Client: The target is a bacterial dienelactone hydrolase domain-containing protein: MSIWSQKLSRPPYTDMGEDQHLSPIFGRGAPTLAGWKRRRKTLLRRWQDVLGSHSMPEFDRTEARVEEFELPEAHATLFRLPTSPATRQLALLLRPKTAIHRPCPGAIVPFYNPDLMAGYDLATRQPKERSTTHFGRHLVQQGYVVLCTQAFPFNTVPDPKSDANFAWWHAAAAKVLGDNPHWTGMGKLIWDTWLGTDFLLRQPDVDAERILIIGHSLGGKMAFYNGALDERIKAVIASDFGIGYSFTNWQDPWYLGTKVHDPRLGVGHHELLALTAPRAFLLIAGLYDKRESWQYLNEAAKVYALHGREHALGMFDHASGHTPTEESMRIAYEWLTEQFGLPPMPWQV

My starting binder is: DDDDDDDISKLMSILMFVKDVMDGKVDDPDGARAAVEEALKLVQKIKKAVKKKGKKPDLSKLREIIEKLSKLNKKESAVVKNNAKEMLEIIKKM

Predicted structure:
């Protein structure tokens, strides 16, 4: 019995708050594997339609090395990774100095800029003061090869140098959606992260069977979507991103836009979550994710049960605000270690 | 009664996170905007509970933080500032 299963017990269904009634994944029918196989194809097509598509031509995806340097726990390389013919994202690759496993497990850490979740000050080349969101340092100390990536708006357009509220986000959304009228901001976020994952998988000492995506807030949204839609990702840890359309700002043009308010949209995040099955998924709840988030996991759990993988899906709700607690991160990393079949080791969160 | 205490504790956690972002300790401006909007909903919920029960809890620590946020004069703080001003007005009317 894994330690996380004792701490991730689901509350009674009646204790889920006053939230929405989700459309059941299997409707009124009993869940079956054959039914899920058919349903999954339909859901993938619907979600691809919602996210849209870009109009970019083929482009050279060769990375540019910006800088190589040493950190206390890692060999670090800063790259520019192409995301379109005209744009690049900054990405920080952390290679462990101590090889615990060969090939190494890999991790993608998406956020606004690569240094924000890395755990290191890139100017001083020293560890930052400890934080529960310093996923890069946590993971590289455990023998992971870690790629910390950059996101919308900072990888998309130059600073518009305007004091208007969220001017950079609006400028980036205008550019992306103008150039790609059948795409979404969320589609762009997924694409950039997919390219980062592709780059990580090209690294010679990375175990393609042990790829984690881990993210908090914006990064949690990116982890959720990429985990569901990129089968190369084997485990997802998503922290406080607000899985319900009404839980956070999904209507912003840099995500899904106002179509999330259309009752005819016809898809929900419980169905997207189910596309992750049977791959491992843990939600860390605290503010935007909350008791009501269990509605989503309970629906996806029906699919995990069909695969005999009930323990691969869970939520830990620390209920302590937006930032994950030390306890929640220790539980998540212990769960991750078990999901990857790695020996248990103490974590420094 | 227990729901009211949970709401007040949650509101304190939210406001401390927003303050940390505005102080530059946490770099999550999109998260802070969403958080302050949730804080306003909680203040409205607390107002309804006070009106129903006729007894106001001690909000002095929360009010202190909200007042500081309502006086922000930093780039990209307008949503936080305006929501904090609205929260303060709601608290005054309790």
């Amino acid at each position: 019995m894994s330690i996380w299963s004792q701490k991730l017990s689901r509350p009674p269904y009646t204790d889920m708050g006053e939230d929405q009634h989700l459309s059941p994944i299997f409707g009124r029918g009993a869940p079956t594997l054959a039914g899920w196989k058919r349903r999954r194809k339909t859901l993938l097509r619907r979600w691809q339609d919602v996210l849209g598509s870009h109009s970019m031509p083929e482009f050279d995806r060769t990375e540019a090395r910006v800088e190589e340097f040493e950190l206390p726990e890692a060999h670090a390389t800063l790259f520019r990774l192409p995301t379109s013919p005209a744009t690049r994202q900054l990405a920080l690759l952390l290679r462990p100095k101590t090889a615990i496993h060969r090939p190494c497990p890999g991790a993608i850490v998406p956020f606004y800029n690569p240094d924000l979740m890395a755990g290191y000050d890139l100017a001083t080349r020293q560890p930052k003061e400890r934080s529960t969101t310093h996923f890069g340092r946590h993971l590289v100390q455990q023998g992971y090869v870690v790629l910390c990536t950059q996101a919308f708006p900072f990888n998309t357009v130059p600073d518009p140098k305007s004091d208007a509220n969220f001017a950079w986000w609006h400028a980036a959304a205008a550019k992306v959606l103008g150039d790609n009228p059948h795409w979404t901001g969320m589609g762009k976020l997924i694409w950039d992260t997919w390219l980062g994952t592709d780059f990580l998988l090209r690294q010679p000492d990375v175990d393609a069977e042990r790829i984690l995506i881990i993210g908090h807030s914006l990064g949690g949204k990116m982890a959720f979507y990429n985990g569901a839609l990129d089968e190369r990702i084997k485990a997802v840890i998503a922290s406080d991103f607000g899985i319900g359309y009404s839980f956070t700002n999904w209507q912003d043009p840099w995500y899904l836009g106002t179509k999330v308010h259309d009752p005819r949209l016809g898809v929900g995040h419980h169905e997207l979550l189910a596309l992750t099955a049977p791959r491992a998924f843990l939600l860390i709840a605290g503010l935007y994710d909350k008791r009501e988030s269990w509605q989503y996991l309970n629906e996806a759990a029906k699919v995990y049960a069909l695969h005999g993988r009930e323990h691969a899906l869970g939520m830990f709700d620390h209920a302590s605000g937006h930032t994950p607690t030390e306890e929640s991160m220790r539980i998540a990393y212990e769960w991750l270690t078990e999901q990857f079949g790695l020996p248990p080791m103490p974590w420094q969160v | 009664d227990d729901d009211d205490d949970d709401d007040i504790s949650k509101l304190m956690s939210i406001l401390m996170f927003v303050k940390d972002v505005m102080d530059g300790k946490v770099d999550d401006p999109d998260g802070a905007r969403a958080a302050v909007e949730e804080a306003l909903k909680l203040v409205q919920k607390i107002k309804k509970a006070v009106k129903k029960k006729g007894k106001k809890p001690d909000l002095s620590k929360l009010r202190e933080i909200i007042e500081k946020l309502s006086k922000l004069n930093k780039k990209e703080s307008a949503v936080v500032k305006n929501n904090a001003k609205e929260m303060l007005e709601i608290i005054k009317k309790m």

Consultant: All the structures and outcomes here are computational predictions, judged at the binding interface rather than measured.

Client: Tell me if D28N in the binder compromises binding.

Consultant: Yes, predicted binding falls sharply from the starting design. D28 sits in a binder loop, resting against target F111 and hydrogen-bonding to target S217 and H322. Asparagine is nearly the same size but lacks the charge, and the variant can't be placed reliably on the target. That suggests this site needs a carboxylate, with both oxygens able to accept hydrogen bonds.

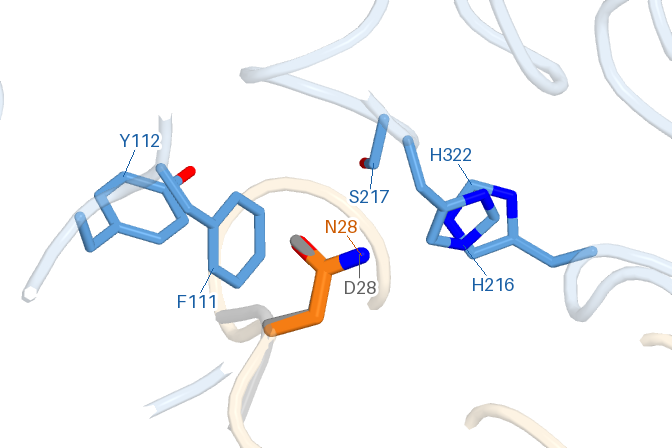
D28N laid onto the starting pose near target F111, S217 and H322, with the old side chain gray, the new one orange and target residues blue. In every panel, a dashed line is a polar contact in that particular model; a bond that most other predictions lack is treated as absent in the text.

Client: I only have budget for variants that improve binding. Does P29F with R33L qualify?

Consultant: It doesn't; predicted binding goes far down, with no dependable pose. In the binder's second helix, P29 packs against target W169, while R33 lies against target F166 and forms a salt bridge with D252. Phenylalanine puts bulk where a compact ring sat, and leucine can't pair with an acid. Either could be responsible.

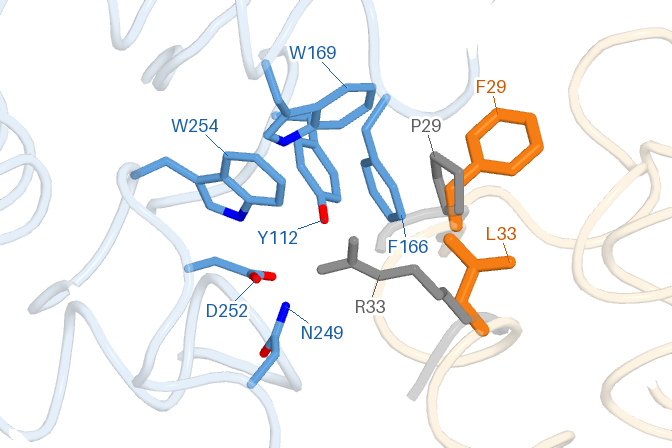
P29F and R33L, with target F166, W169 and D252.

Client: Is it correct to say that P29E with E38D outperforms the starting design?

Consultant: Incorrect; it is predicted to underperform. The binder trades the proline beside target W169 for a charged side chain, a plausible mismatch with that aromatic face. It also shortens E38, which only grazes target L287 and K290. The pose becomes uncertain, and I can't separate the two effects.

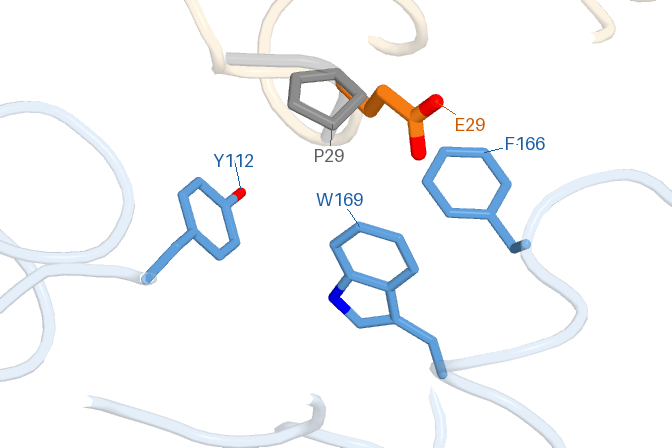
P29E, with target Y112, F166 and W169.

Client: True or false: with D27E, A35Y and E76D, the binder no longer binds as well.

Consultant: True, it is predicted to bind far less well. Binder D27 leans on target L116, E76 in the fourth helix brushes target N165 and W169, and A35 makes a backbone hydrogen bond to target Y288. A tyrosine might crowd that close approach, but without a trustworthy pose, this variant doesn't single out any mutation.

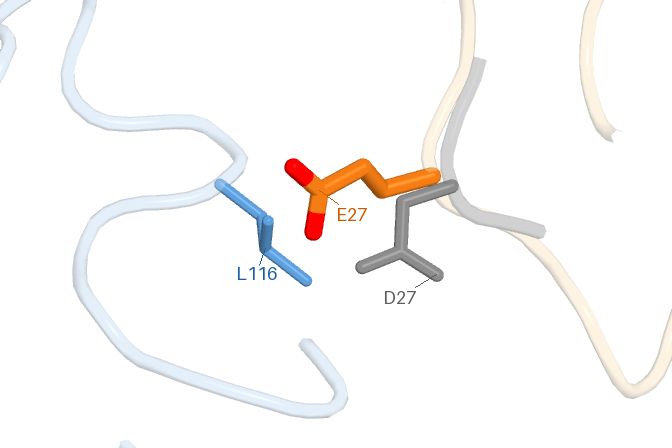
D27E, with target L116.

Client: Does K10H with P29Q undermine what the starting design already does well?

Consultant: Yes, predicted binding weakens, and no clear placement emerges. K10, in the binder's first helix, packs against target L287, and histidine has less reach. Glutamine replaces the proline beside target W169. Every P29 replacement so far has fared poorly, hinting that its rigid ring matters, though each came with another mutation.

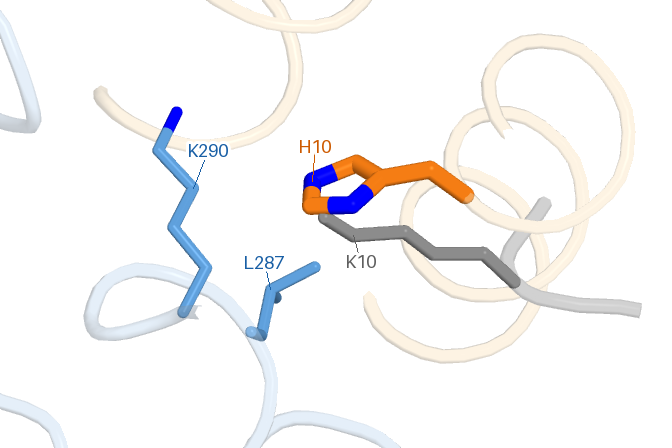
K10H, with target L287 and K290.

Client: Can I order D27E alone without worrying about losing binding?

Consultant: Yes, predicted binding improves, and this becomes the current lead. The longer acid still rests on target L116, while binder E38 gains a salt bridge with target K290. Perhaps the extra methylene lets the binder settle differently, though the local contact doesn't explain the gain. The earlier loss with D27E now points toward A35Y, E76D or the combination.

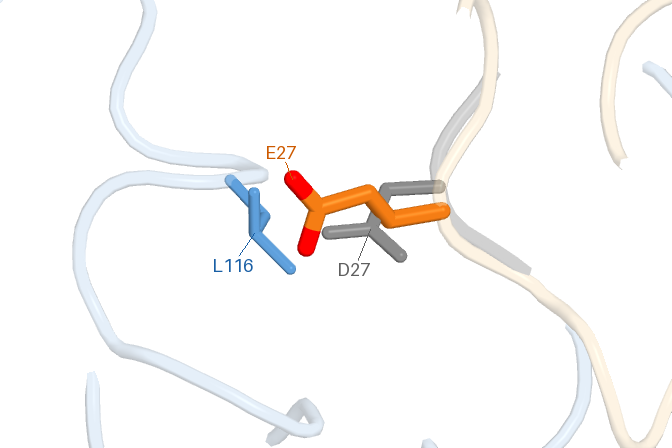
D27E, with target L116.

Client: Tell me if adding D28L, E38Q and E76D compromises binding.

Consultant: Yes, it is predicted to be much weaker than the current lead, with no settled pose. Leucine can't make binder D28's hydrogen bonds to target Y112, S217 and H322. E38Q removes the charge that pairs with target K290, and E76D shortens a marginal contact. Since D28N alone was so damaging, I suspect position 28 most.

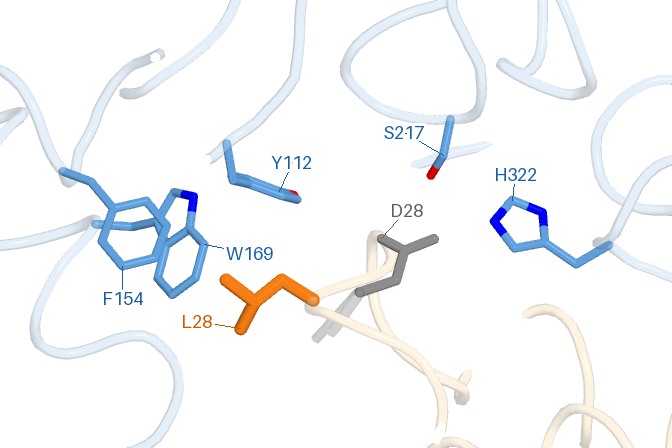
D28L, with target Y112, S217 and H322.

Client: Does E38L with V79F earn a place in my budget?

Consultant: It does; predicted binding rises substantially, making this the current lead. Binder position 38 gives up its salt bridge with target K290 and instead packs against L287 and Y288. In the fourth helix, F79 presses on target N165, which valine hardly reached. Binder A34 also gains contact with target T248. The added packing seems to outweigh an exposed ion pair, but neither mutation can take the credit alone.

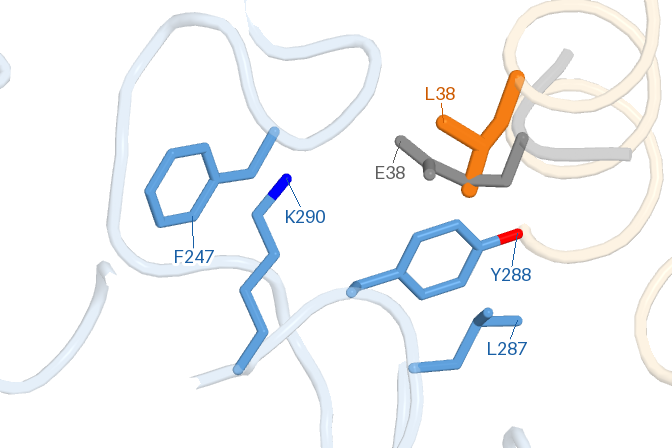
E38L, with target L287, Y288 and K290.

Client: Is it correct that A34S with L38F outperforms the current lead?

Consultant: Incorrect; it is predicted to bind less well. Binder A34 nestles against target T248, N249 and Y288. Serine keeps the T248 and Y288 contacts and hydrogen-bonds to N249. F38, however, only skims target Y288 and K290, losing leucine's packing on L287 and Y288. The rigid ring may fit poorly, or burying serine's hydroxyl may cost more than its bond repays.

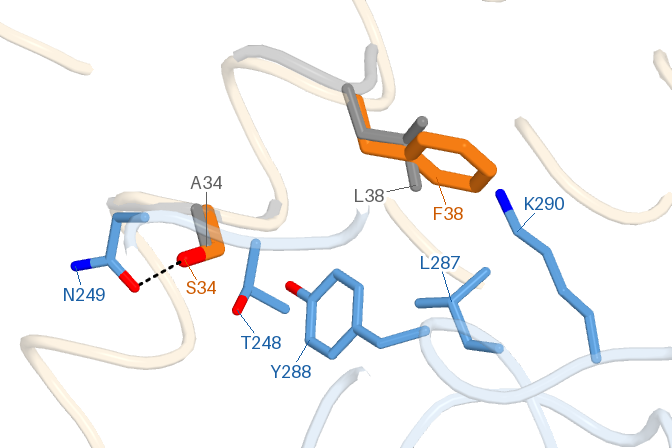
A34S and L38F, with target T248, N249, L287, Y288 and K290.

Client: True or false: with F17Y, D30N and A35L, the binder falls behind the current lead.

Consultant: True, predicted binding is far weaker, and the pose is unresolved. Binder F17, which lies against target H322, gains a hydroxyl. D30 hydrogen-bonds to target N249, W254 and Y255, and asparagine could upset that network, even though it removes a like charge near target D252. A35L again adds bulk beside target Y288. Any of these could contribute.

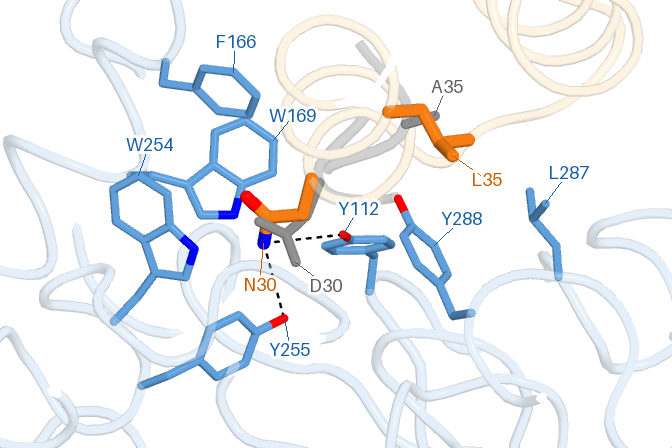
D30N and A35L, with target Y112, W254, Y255 and Y288.

Client: Do F17I, D28L and F79A together undermine the current lead?

Consultant: Yes, severely in the prediction, which finds no convincing arrangement. The binder loses its aromatic rings against target H322 and N165, along with D28's hydrogen bonds to target Y112, S217 and H322. Losing that carboxylate may be enough, so this says little about the other positions.

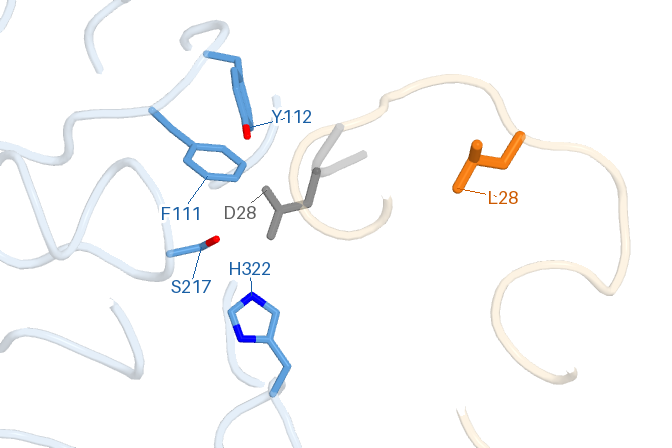
D28L laid onto the current lead's pose, with target F111, Y112, S217 and H322.

Client: Can I safely order E27L with R33Q?

Consultant: No, binding is expected to drop steeply. Binder L27 still meets target L116, and Q33 still meets F166, but the salt bridge to target D252 and packing on W254 disappear. Binder D30 gains a salt bridge with target K221 yet loses its packing on Y112, and binder A34 and F79 lose theirs on target N249 and N165. I infer that arginine helps seat the helix, though E27L may share the blame.

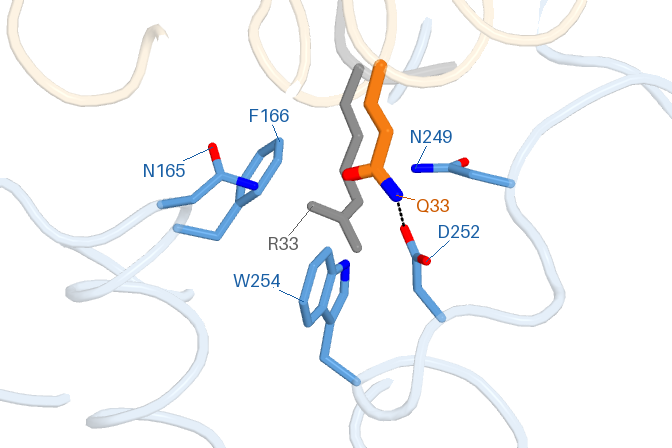
R33Q, with target F166, D252 and W254.

Client: Tell me if D6E, K10R and E37L together compromise binding.

Consultant: They don't; they strengthen predicted binding, and this becomes the current lead. Binder E6 just reaches target R291, where aspartate had no lasting contact. R10 sits near the like charge of target K290, where lysine was grazing L287. L37 brushes target N249 and Q251, much as glutamate did. These contacts don't explain the improvement.

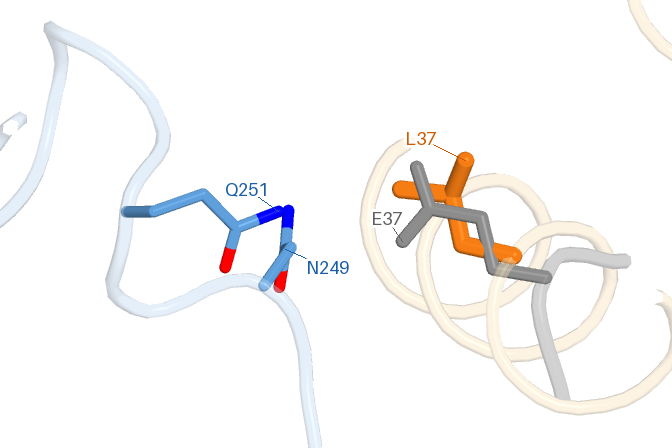
E37L, with target N249 and Q251.

Client: Does F17L with Q44K and L62I qualify for my budget?

Consultant: It doesn't; predicted binding is about flat, so the current lead stays. Binder L17 keeps the contact with target H322 and adds one with Y288, suggesting that an aromatic ring isn't essential there. Binder positions 44 and 62 have no consistent contact with the target before or after.

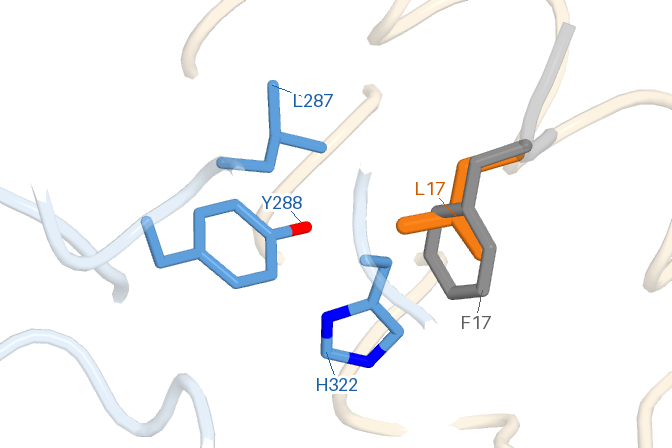
F17L, with target L287, Y288 and H322.

Client: Which design is best overall?

Consultant: The one carrying D6E, K10R, D27E, E37L, E38L and V79F. It is predicted to bind far better than the starting design, with a confidently modelled interface: DDDDDEDISRLMSILMFVKDVMDGKVEDPDGARAAVLLALKLVQKIKKAVKKKGKKPDLSKLREIIEKLSKLNKKESAFVKNNAKEMLEIIKKM

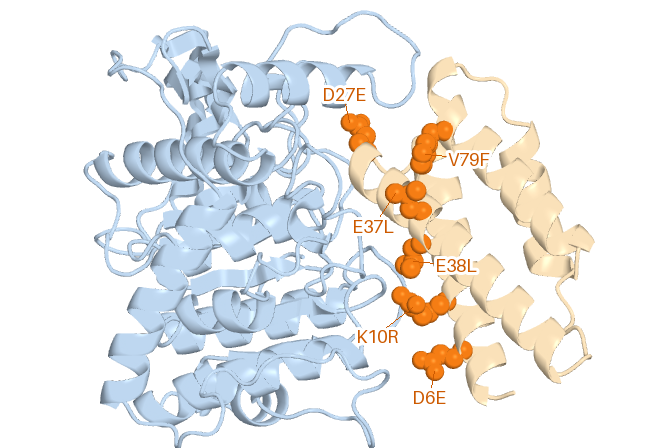
The final complex, with the target pale blue, the binder pale orange and side chains that differ from the start as orange spheres.

Client: What does this target want from a binder?

Consultant: The predictions favor a polar anchor surrounded by snug packing, carried mainly by the binder's loop and second helix. The clearest requirement is D28, whose carboxylate bonds to target Y112, S217 and H322. Glutamate is preferred over aspartate at binder position 27, beside target L116.

The other preferences come from combined mutations and are less certain. They favor keeping binder P29 against target Y112 and W169, D30 bonded to target N249, W254 and Y255, and R33 paired with target D252. Small residues suit binder positions 34 and 35, close to target Y288. Leucine suits position 38 on that same tyrosine, and phenylalanine suits position 79 against target N165 and F166. Binder position 17 accepts phenylalanine or leucine against target H322.

Avoid neutralizing binder D28, D30 or R33, replacing P29, adding bulk at 35, or pairing serine at 34 with phenylalanine at 38.